# Fitting an antibody Fv to translation initiation factor IF-3

This site on translation initiation factor IF-3, from an uncultured Oscillibacter species, posed a problem of mixed chemistry. Greasy helical side chains lay beside a short loop, among both acidic and basic residues. An antibody had to cover the nonpolar surface without stranding polar groups that would otherwise be satisfied by water. All structures here were computer models, and every effect on binding was predicted from them rather than measured.

Target: MNYGKFRFEQSKREKEARKNQHVVEIKEIRMSPGIDIGDFNTKLKNAQKFIAEGNRVKVSVRFRGREMAHTDIGRTLLKRFAEQCAETAALDKDAKLEGRMMSIFLSPKTGK

Starting Fv: VH: QVQLQQSGPELVRPGASVKMSCKASGYISDDAPFHWVKQRPGQALEWIGMIRLESGSTTLNQKFRGKATLNVDKSSNTAYMQLSSLTSEDSAVYYCARRMVLSDYWGQGTTLTVSS VL: DIQMTQSPASLSASVGETVTITCRASENIKTNLTWYQQKQGKSPQLLVYNANDLDEGVPSRFSGSGSGTQFSLKINSLQPEDFGGYFCQHIEESRATFGGGTKLEVK

Predicted complex (target, then binder):
Amino acid sequence: MNYGKFRFEQSKREKEARKNQHVVEIKEIRMSPGIDIGDFNTKLKNAQKFIAEGNRVKVSVRFRGREMAHTDIGRTLLKRFAEQCAETAALDKDAKLEGRMMSIFLSPKTGK
Amino acid sequence: QVQLQQSGPELVRPGASVKMSCKASGYISDDAPFHWVKQRPGQALEWIGMIRLESGSTTLNQKFRGKATLNVDKSSNTAYMQLSSLTSEDSAVYYCARRMVLSDYWGQGTTLTVSS
Amino acid sequence: DIQMTQSPASLSASVGETVTITCRASENIKTNLTWYQQKQGKSPQLLVYNANDLDEGVPSRFSGSGSGTQFSLKINSLQPEDFGGYFCQHIEESRATFGGGTKLEVK
């Protein structure tokens, strides 16, 4: 085999691999602690679409003023969101409250 | 934690209009809409529509287009429904509801009687 | 719009019996179905959400099952307080569709 042809073919494969590299985006979905069940279902549908596209999804509950006394509501809400995505997504990080925002991260499952 | 208090019963004549209210107290989220539901005696529940407290944005069941008009007053956390051109078919109990993922809240209902 | 067909329309049973109420959706709604109890003269009370999850405080003698287009509410060992109305509901976005209802009466 000609060494120059081998180098050219290898360089071509490396360029194609770099060009085909998927850029993983983090899509954000926000809701309030008192979100309507219909709105919740719409946001679930959107999250599932983003996951099917290979994206990681940050799902957040934003607390306003006096709602901060009831952050357990947000934790329960995010748990239900993650459970309803569990067929196609893995929970990367447990719910974490930072300021007035409680968030989880969902990533596409591999090998499914 | 959320309570919905509806206005009292109404007795009206055919052809008139009526306006009923639904006041929310306790924890209130501006994202969640007020839903209105009709129930005639012995019949199924019928969804009328919803209105969002924050924006006033509405969605109405096509069956109630021209019959029901929805409004809100954000300062008092109150939703209103007006029913127009009343007939005996409008005699029913009318509920307001807020459907939160973790809890489902219903008002006590407003009875409307349309009688000559 | 999706139609919800509930059966039976009425049902007579005795305390201690087990009954099953069904709802059928006109198309696949996955598990987006709720069950309500409604006592005469009262507003509806949530029993089951997401087809098979009991709401807090609902007795374990109630169970929901099903997915897709076929759903059931089962009540084991009926108690006197269980008689009344039962409805299924499908929620899509901000709209709601109710089943026709089942009146559960004491025999």

Numbering runs sequentially along each chain, not by an antibody convention. Each variant was built on the incumbent, the best design up to that point, and compared with it.

## Heavy-chain I28->F, D31->N, R99->K and V101->L

These replacements were predicted to impair binding severely, so the starting design stayed. In CDR-H1, I28 had grazed target E67 and D31 had hydrogen-bonded to target S32. In CDR-H3, R99 had formed a salt bridge with target D36, while V101 had rested against target I37, F40 and L77. The variant could not be placed reliably, leaving the cause unresolved.

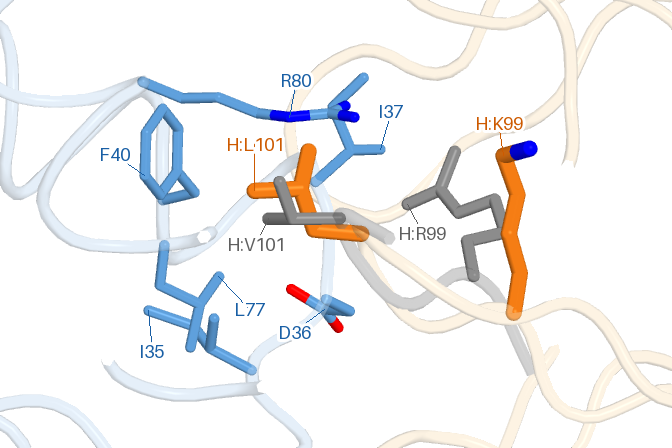
Heavy-chain V101->L and R99->K near target D36, I37 and F40, with old side chains gray, new ones orange and target residues blue. Dashes in these pictures mark polar contacts in a single prediction; the description keeps to bonds found in a majority of the models.

## Heavy-chain R99->N and M100->I

The modelled interaction became far weaker, and the pair was dropped. Besides its salt bridge, R99 had made a backbone hydrogen bond with target I37, and M100 had covered target G34. No dependable binding geometry emerged, so neither replacement could be singled out.

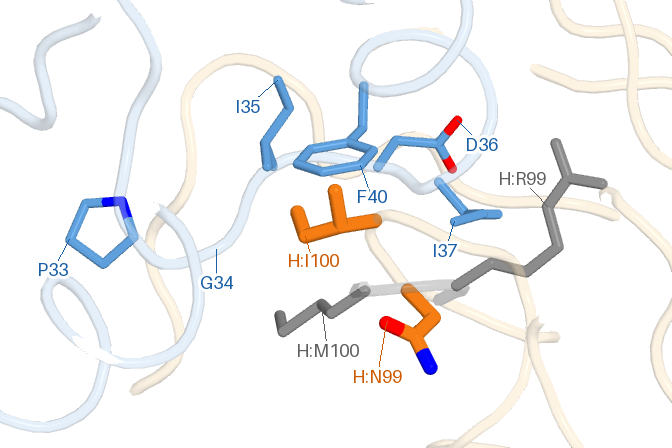
Heavy-chain R99->N and M100->I, laid onto the earlier pose near target G34, D36 and I37.

## Heavy-chain V101->P

Proline was predicted to improve binding, and this variant became the incumbent. Lacking an amide hydrogen, it gave up valine's backbone hydrogen bond with target I35, but its ring lay against that residue. It retained the contacts with target I37, F40 and L77 and the backbone hydrogen bond to target R80. A snug nonpolar fit and a stiffer loop plausibly outweighed the lost bond.

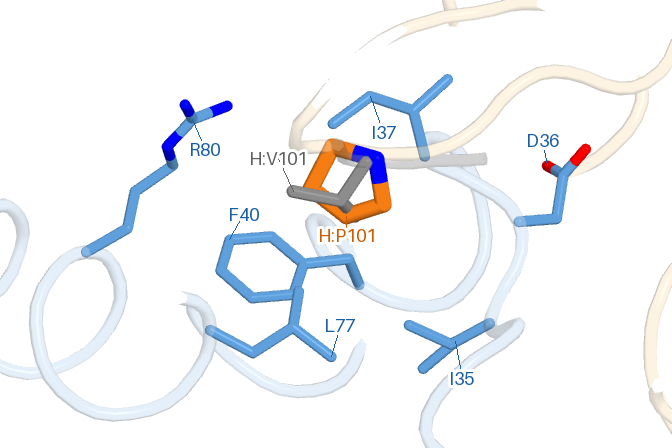
Heavy-chain V101->P beside target I35, I37, F40, L77 and R80.

## Light-chain N32->F and E93->G

The calculation favored this pair, and both were carried forward. In CDR-L1, N32 had only brushed target N41, whereas phenylalanine spread across target N41, L44 and K45. In CDR-L3, E93 had hovered near target D36 and D39, an awkward place for another acid. Glycine instead made backbone hydrogen bonds with target G38 and T42. Both added burial and a closer backbone approach could have contributed.

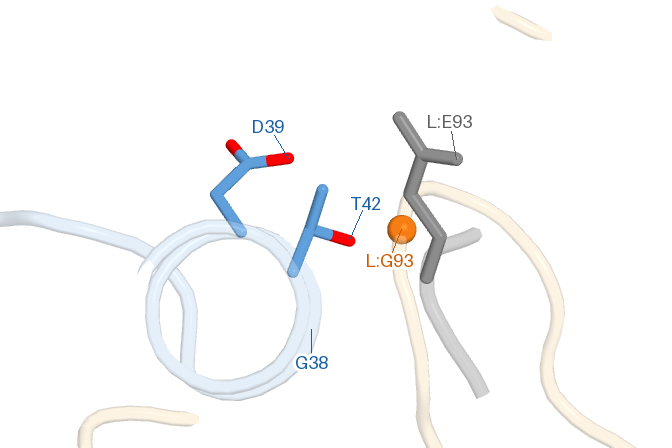
Light-chain E93->G next to target G38, D39 and T42.

## Heavy-chain D30->Y, P33->Q and H35->I, with light-chain E92->D

This variant was predicted to bind far worse and was discarded. The Fv adopted a different pose, with heavy-chain Y30 on the patch around target I37, F40 and L77. Heavy-chain positions 33 and 35 no longer engaged target D36, and the light-chain salt bridge from position 92 to target K45 vanished. Losing these anchors may have prompted the shift.

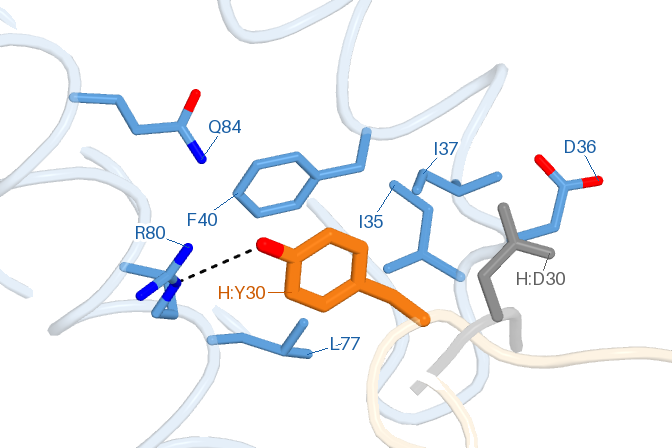
Heavy-chain D30->Y near target I37, F40 and L77, with the old binder laid onto the new pose.

## Heavy-chain P33->V

This CDR-H1 replacement was expected to help and joined the incumbent. Valine leaned on target D36 just as proline had. Elsewhere, light-chain E92 gained contact with target N41, while heavy-chain Y27 and S29 shed contacts. These shifts offered no clear explanation for the gain.

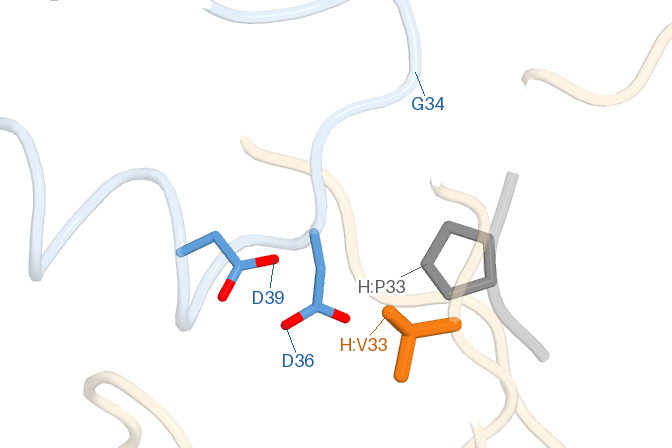
Heavy-chain P33->V near target G34, D36 and D39.

## Heavy-chain T58->S, R99->L and M100->L, with light-chain D53->F

The modelled interaction grew stronger, and all four were kept. The incumbent's R99 no longer showed a salt bridge to target D36, and leucine preserved the backbone hydrogen bond with target I37, so arginine was evidently dispensable here. L100 still covered target G34, and position 58 made no lasting contact with either side chain.

Light-chain F53 just reached target E83 and Q84. Removing an acid near that glutamate may have helped, but no replacement was isolated.

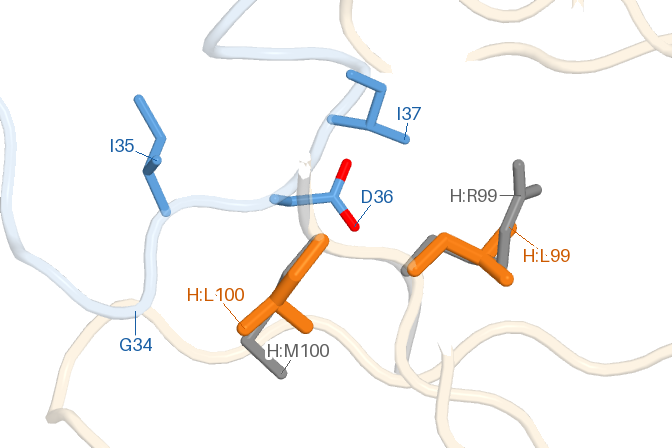
Heavy-chain R99->L and M100->L along target G34, I35, D36 and I37.

## Heavy-chain S29->A with light-chain I91->V

Predicted binding was essentially unchanged, so the incumbent stood. Heavy-chain position 29 was peripheral before and after. The shorter light-chain V91 lost contact with target G38, but still met target I37 and kept its backbone hydrogen bond to target N41.

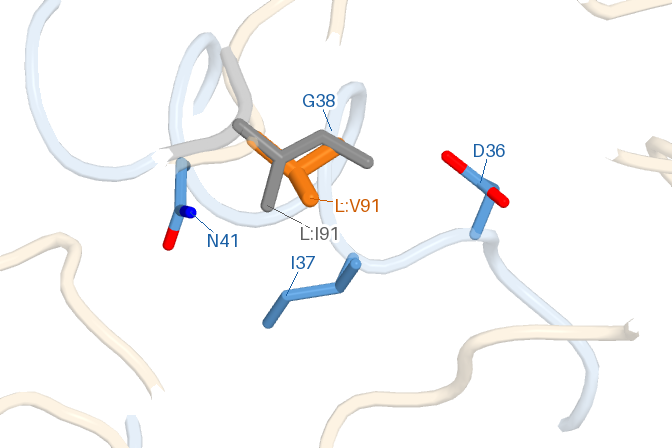
Light-chain I91->V near target I37, G38 and N41.

## Light-chain I91->N

The calculation had no real preference, and isoleucine stayed. Asparagine kept the same contacts with target I37 and N41 as valine had. Tolerance of a polar residue suggested that the backbone mattered more here than a greasy side chain.

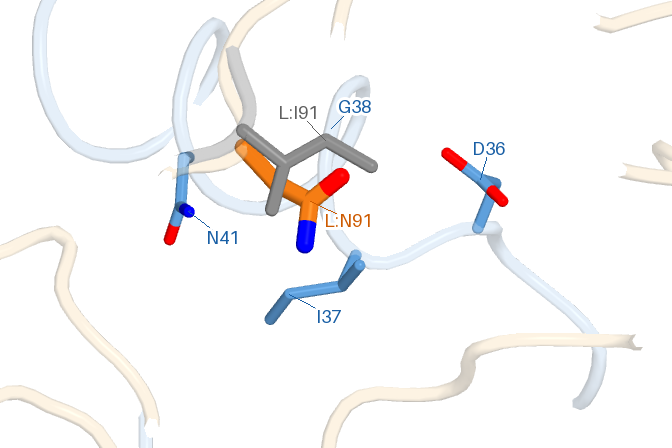
Light-chain I91->N near target I37, G38 and N41.

## Light-chain N50->F

This variant was predicted to bind about as well as the incumbent and was not adopted. In CDR-L2, phenylalanine traded a hydrogen bond with target Q84 for contacts with target I37, F40 and L44, while light-chain T31 picked up a bond to Q84. However, heavy-chain P101 lost its bond to target R80, and light-chain F32 lost touch with target K45. Gains and losses apparently cancelled.

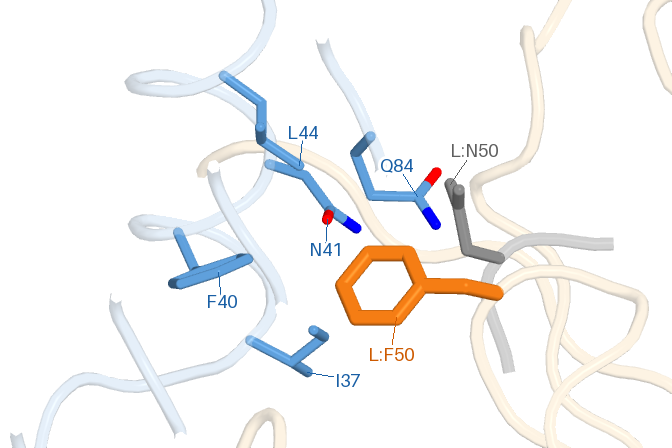
Light-chain N50->F facing target I37, F40, L44 and Q84.

## Light-chain K30->T

Threonine was expected to make little difference and was not retained. Lysine had lain against target K45, and threonine made no persistent contact. That meeting of like charges was probably worth little.

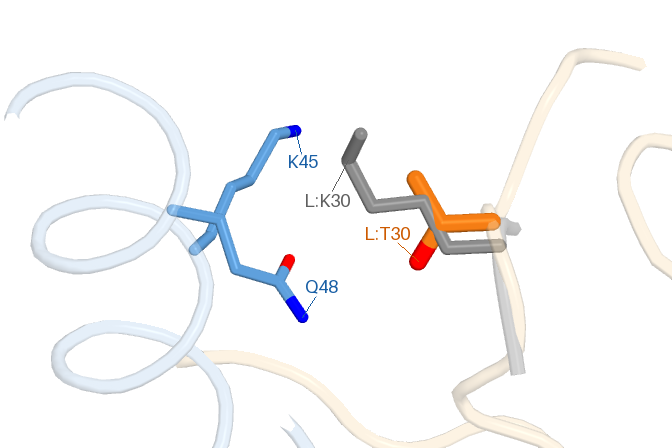
Light-chain K30->T near target K45 and Q48.

## Heavy-chain L100->I with light-chain F32->T

This pair was predicted to impair binding and was set aside. Heavy-chain I100 still covered target G34, but light-chain T32 reached only target N41, giving up L44 and K45. Losing the aromatic surface was the more visible cause, although isoleucine's branching could also have strained CDR-H3.

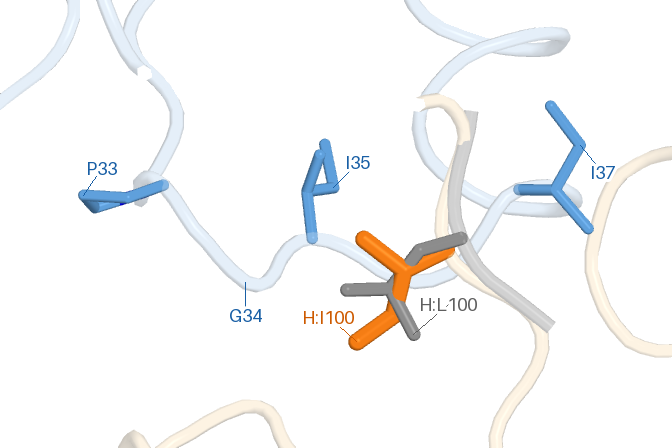
Heavy-chain L100->I near target P33, G34, I35 and I37.

## Heavy-chain L102->D

Aspartate was disfavored by the calculation, so leucine remained. Both touched target T76 and R80, but aspartate lost target L77 and formed no salt bridge with the arginine. The likely cost was partly burying a carboxylate without a good partner.

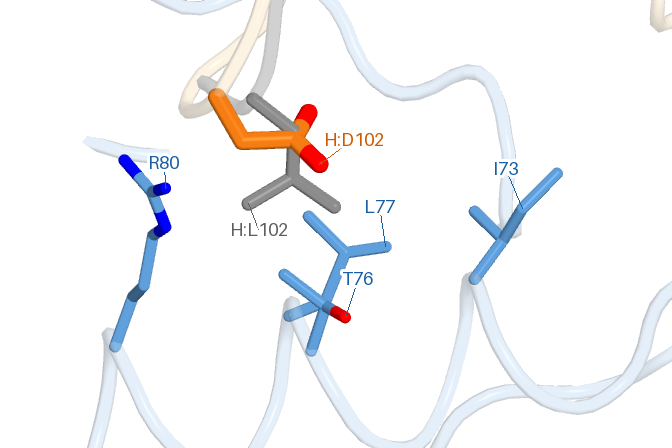
Heavy-chain L102->D against target T76, L77 and R80.

## Heavy-chain D30->R and L102->G, with light-chain Y49->N and N50->F

The modelled interaction held roughly level, leaving the incumbent in place. Heavy-chain R30 replaced a salt bridge to target R64 with a like-charge contact. Heavy-chain G102 scarcely reached target R80, and light-chain N49 lost tyrosine's hydrogen bond to it. Meanwhile, light-chain F50 covered target I37 and F40, and light-chain F53 settled against R80. This aromatic coverage may have offset the losses.

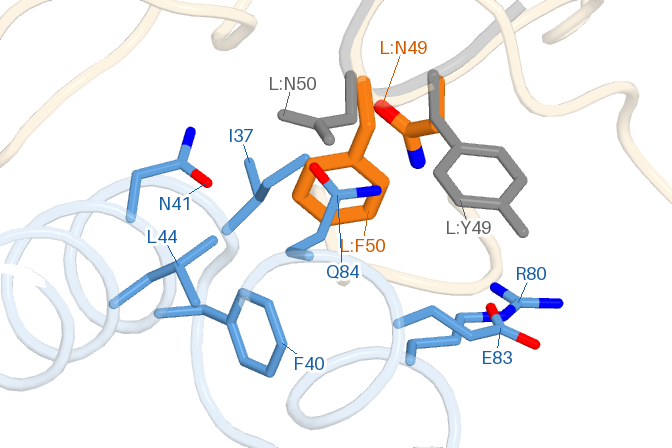
Light-chain N50->F and Y49->N near target I37, F40, R80 and Q84.

## Heavy-chain S29->K, L100->G and P101->W, with light-chain E92->N

This combination was expected to hurt badly and was not kept. Heavy-chain K29 gained hydrogen bonds to target S32 and G34, and W101 occupied the nonpolar patch with a backbone bond to target I35. But G100 no longer covered target G34, and light-chain N92 lost the salt bridge to target K45. Heavy-chain L102 and light-chain Y49 also stopped lying against target R80, suggesting that tryptophan crowded its neighbours, though its effect was not isolated.

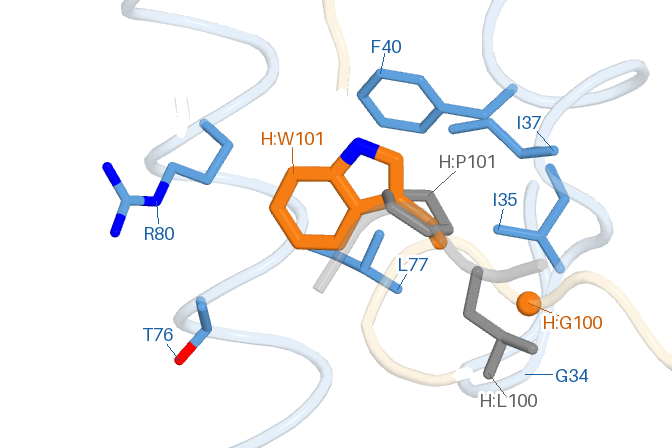
Heavy-chain P101->W and L100->G near target G34, I37, F40, L77 and R80.

## What the predictions favored

The best design carried heavy-chain P33->V, T58->S, R99->L, M100->L and V101->P, plus light-chain N32->F, D53->F and E93->G. It was predicted to bind far better than the start, with a confidently modelled interface.

Final Fv: VH: QVQLQQSGPELVRPGASVKMSCKASGYISDDAVFHWVKQRPGQALEWIGMIRLESGSSTLNQKFRGKATLNVDKSSNTAYMQLSSLTSEDSAVYYCARLLPLSDYWGQGTTLTVSS VL: DIQMTQSPASLSASVGETVTITCRASENIKTFLTWYQQKQGKSPQLLVYNANFLDEGVPSRFSGSGSGTQFSLKINSLQPEDFGGYFCQHIEGSRATFGGGTKLEVK

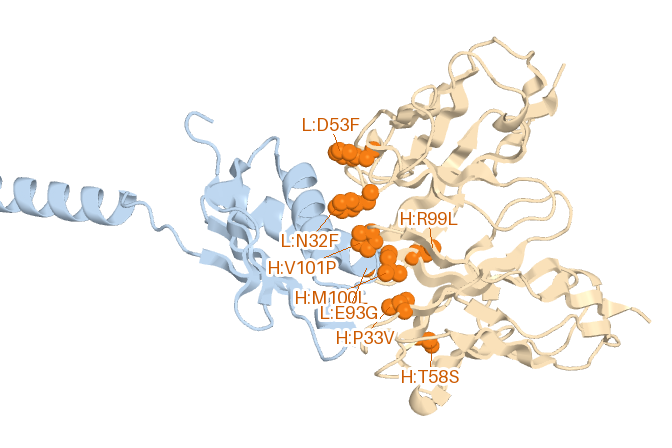
The final complex, with the target pale blue, the Fv pale orange and side chains differing from the start as orange spheres.

The predictions favored compact nonpolar residues in CDR-H3: proline at heavy-chain 101 against target I35, I37, F40 and L77, flanked by leucines. Valine suited heavy-chain 33 beside target D36. In the light chain, the preferred combination was an aromatic at 32 over target N41, L44 and K45, and glycine at 93 bonding to target G38 and T42.

The best model also kept polar anchors: heavy-chain H35 to target D36, heavy-chain R52 to target D39, and light-chain E92 to target K45. Light-chain 30, 50 and 91 tolerated the alternatives tried.

The clearest thing to avoid was aspartate at heavy-chain 102. On evidence from combined replacements only, the predictions also argued against shrinking light-chain F32, enlarging heavy-chain 101, or removing the partners of target D36 and K45.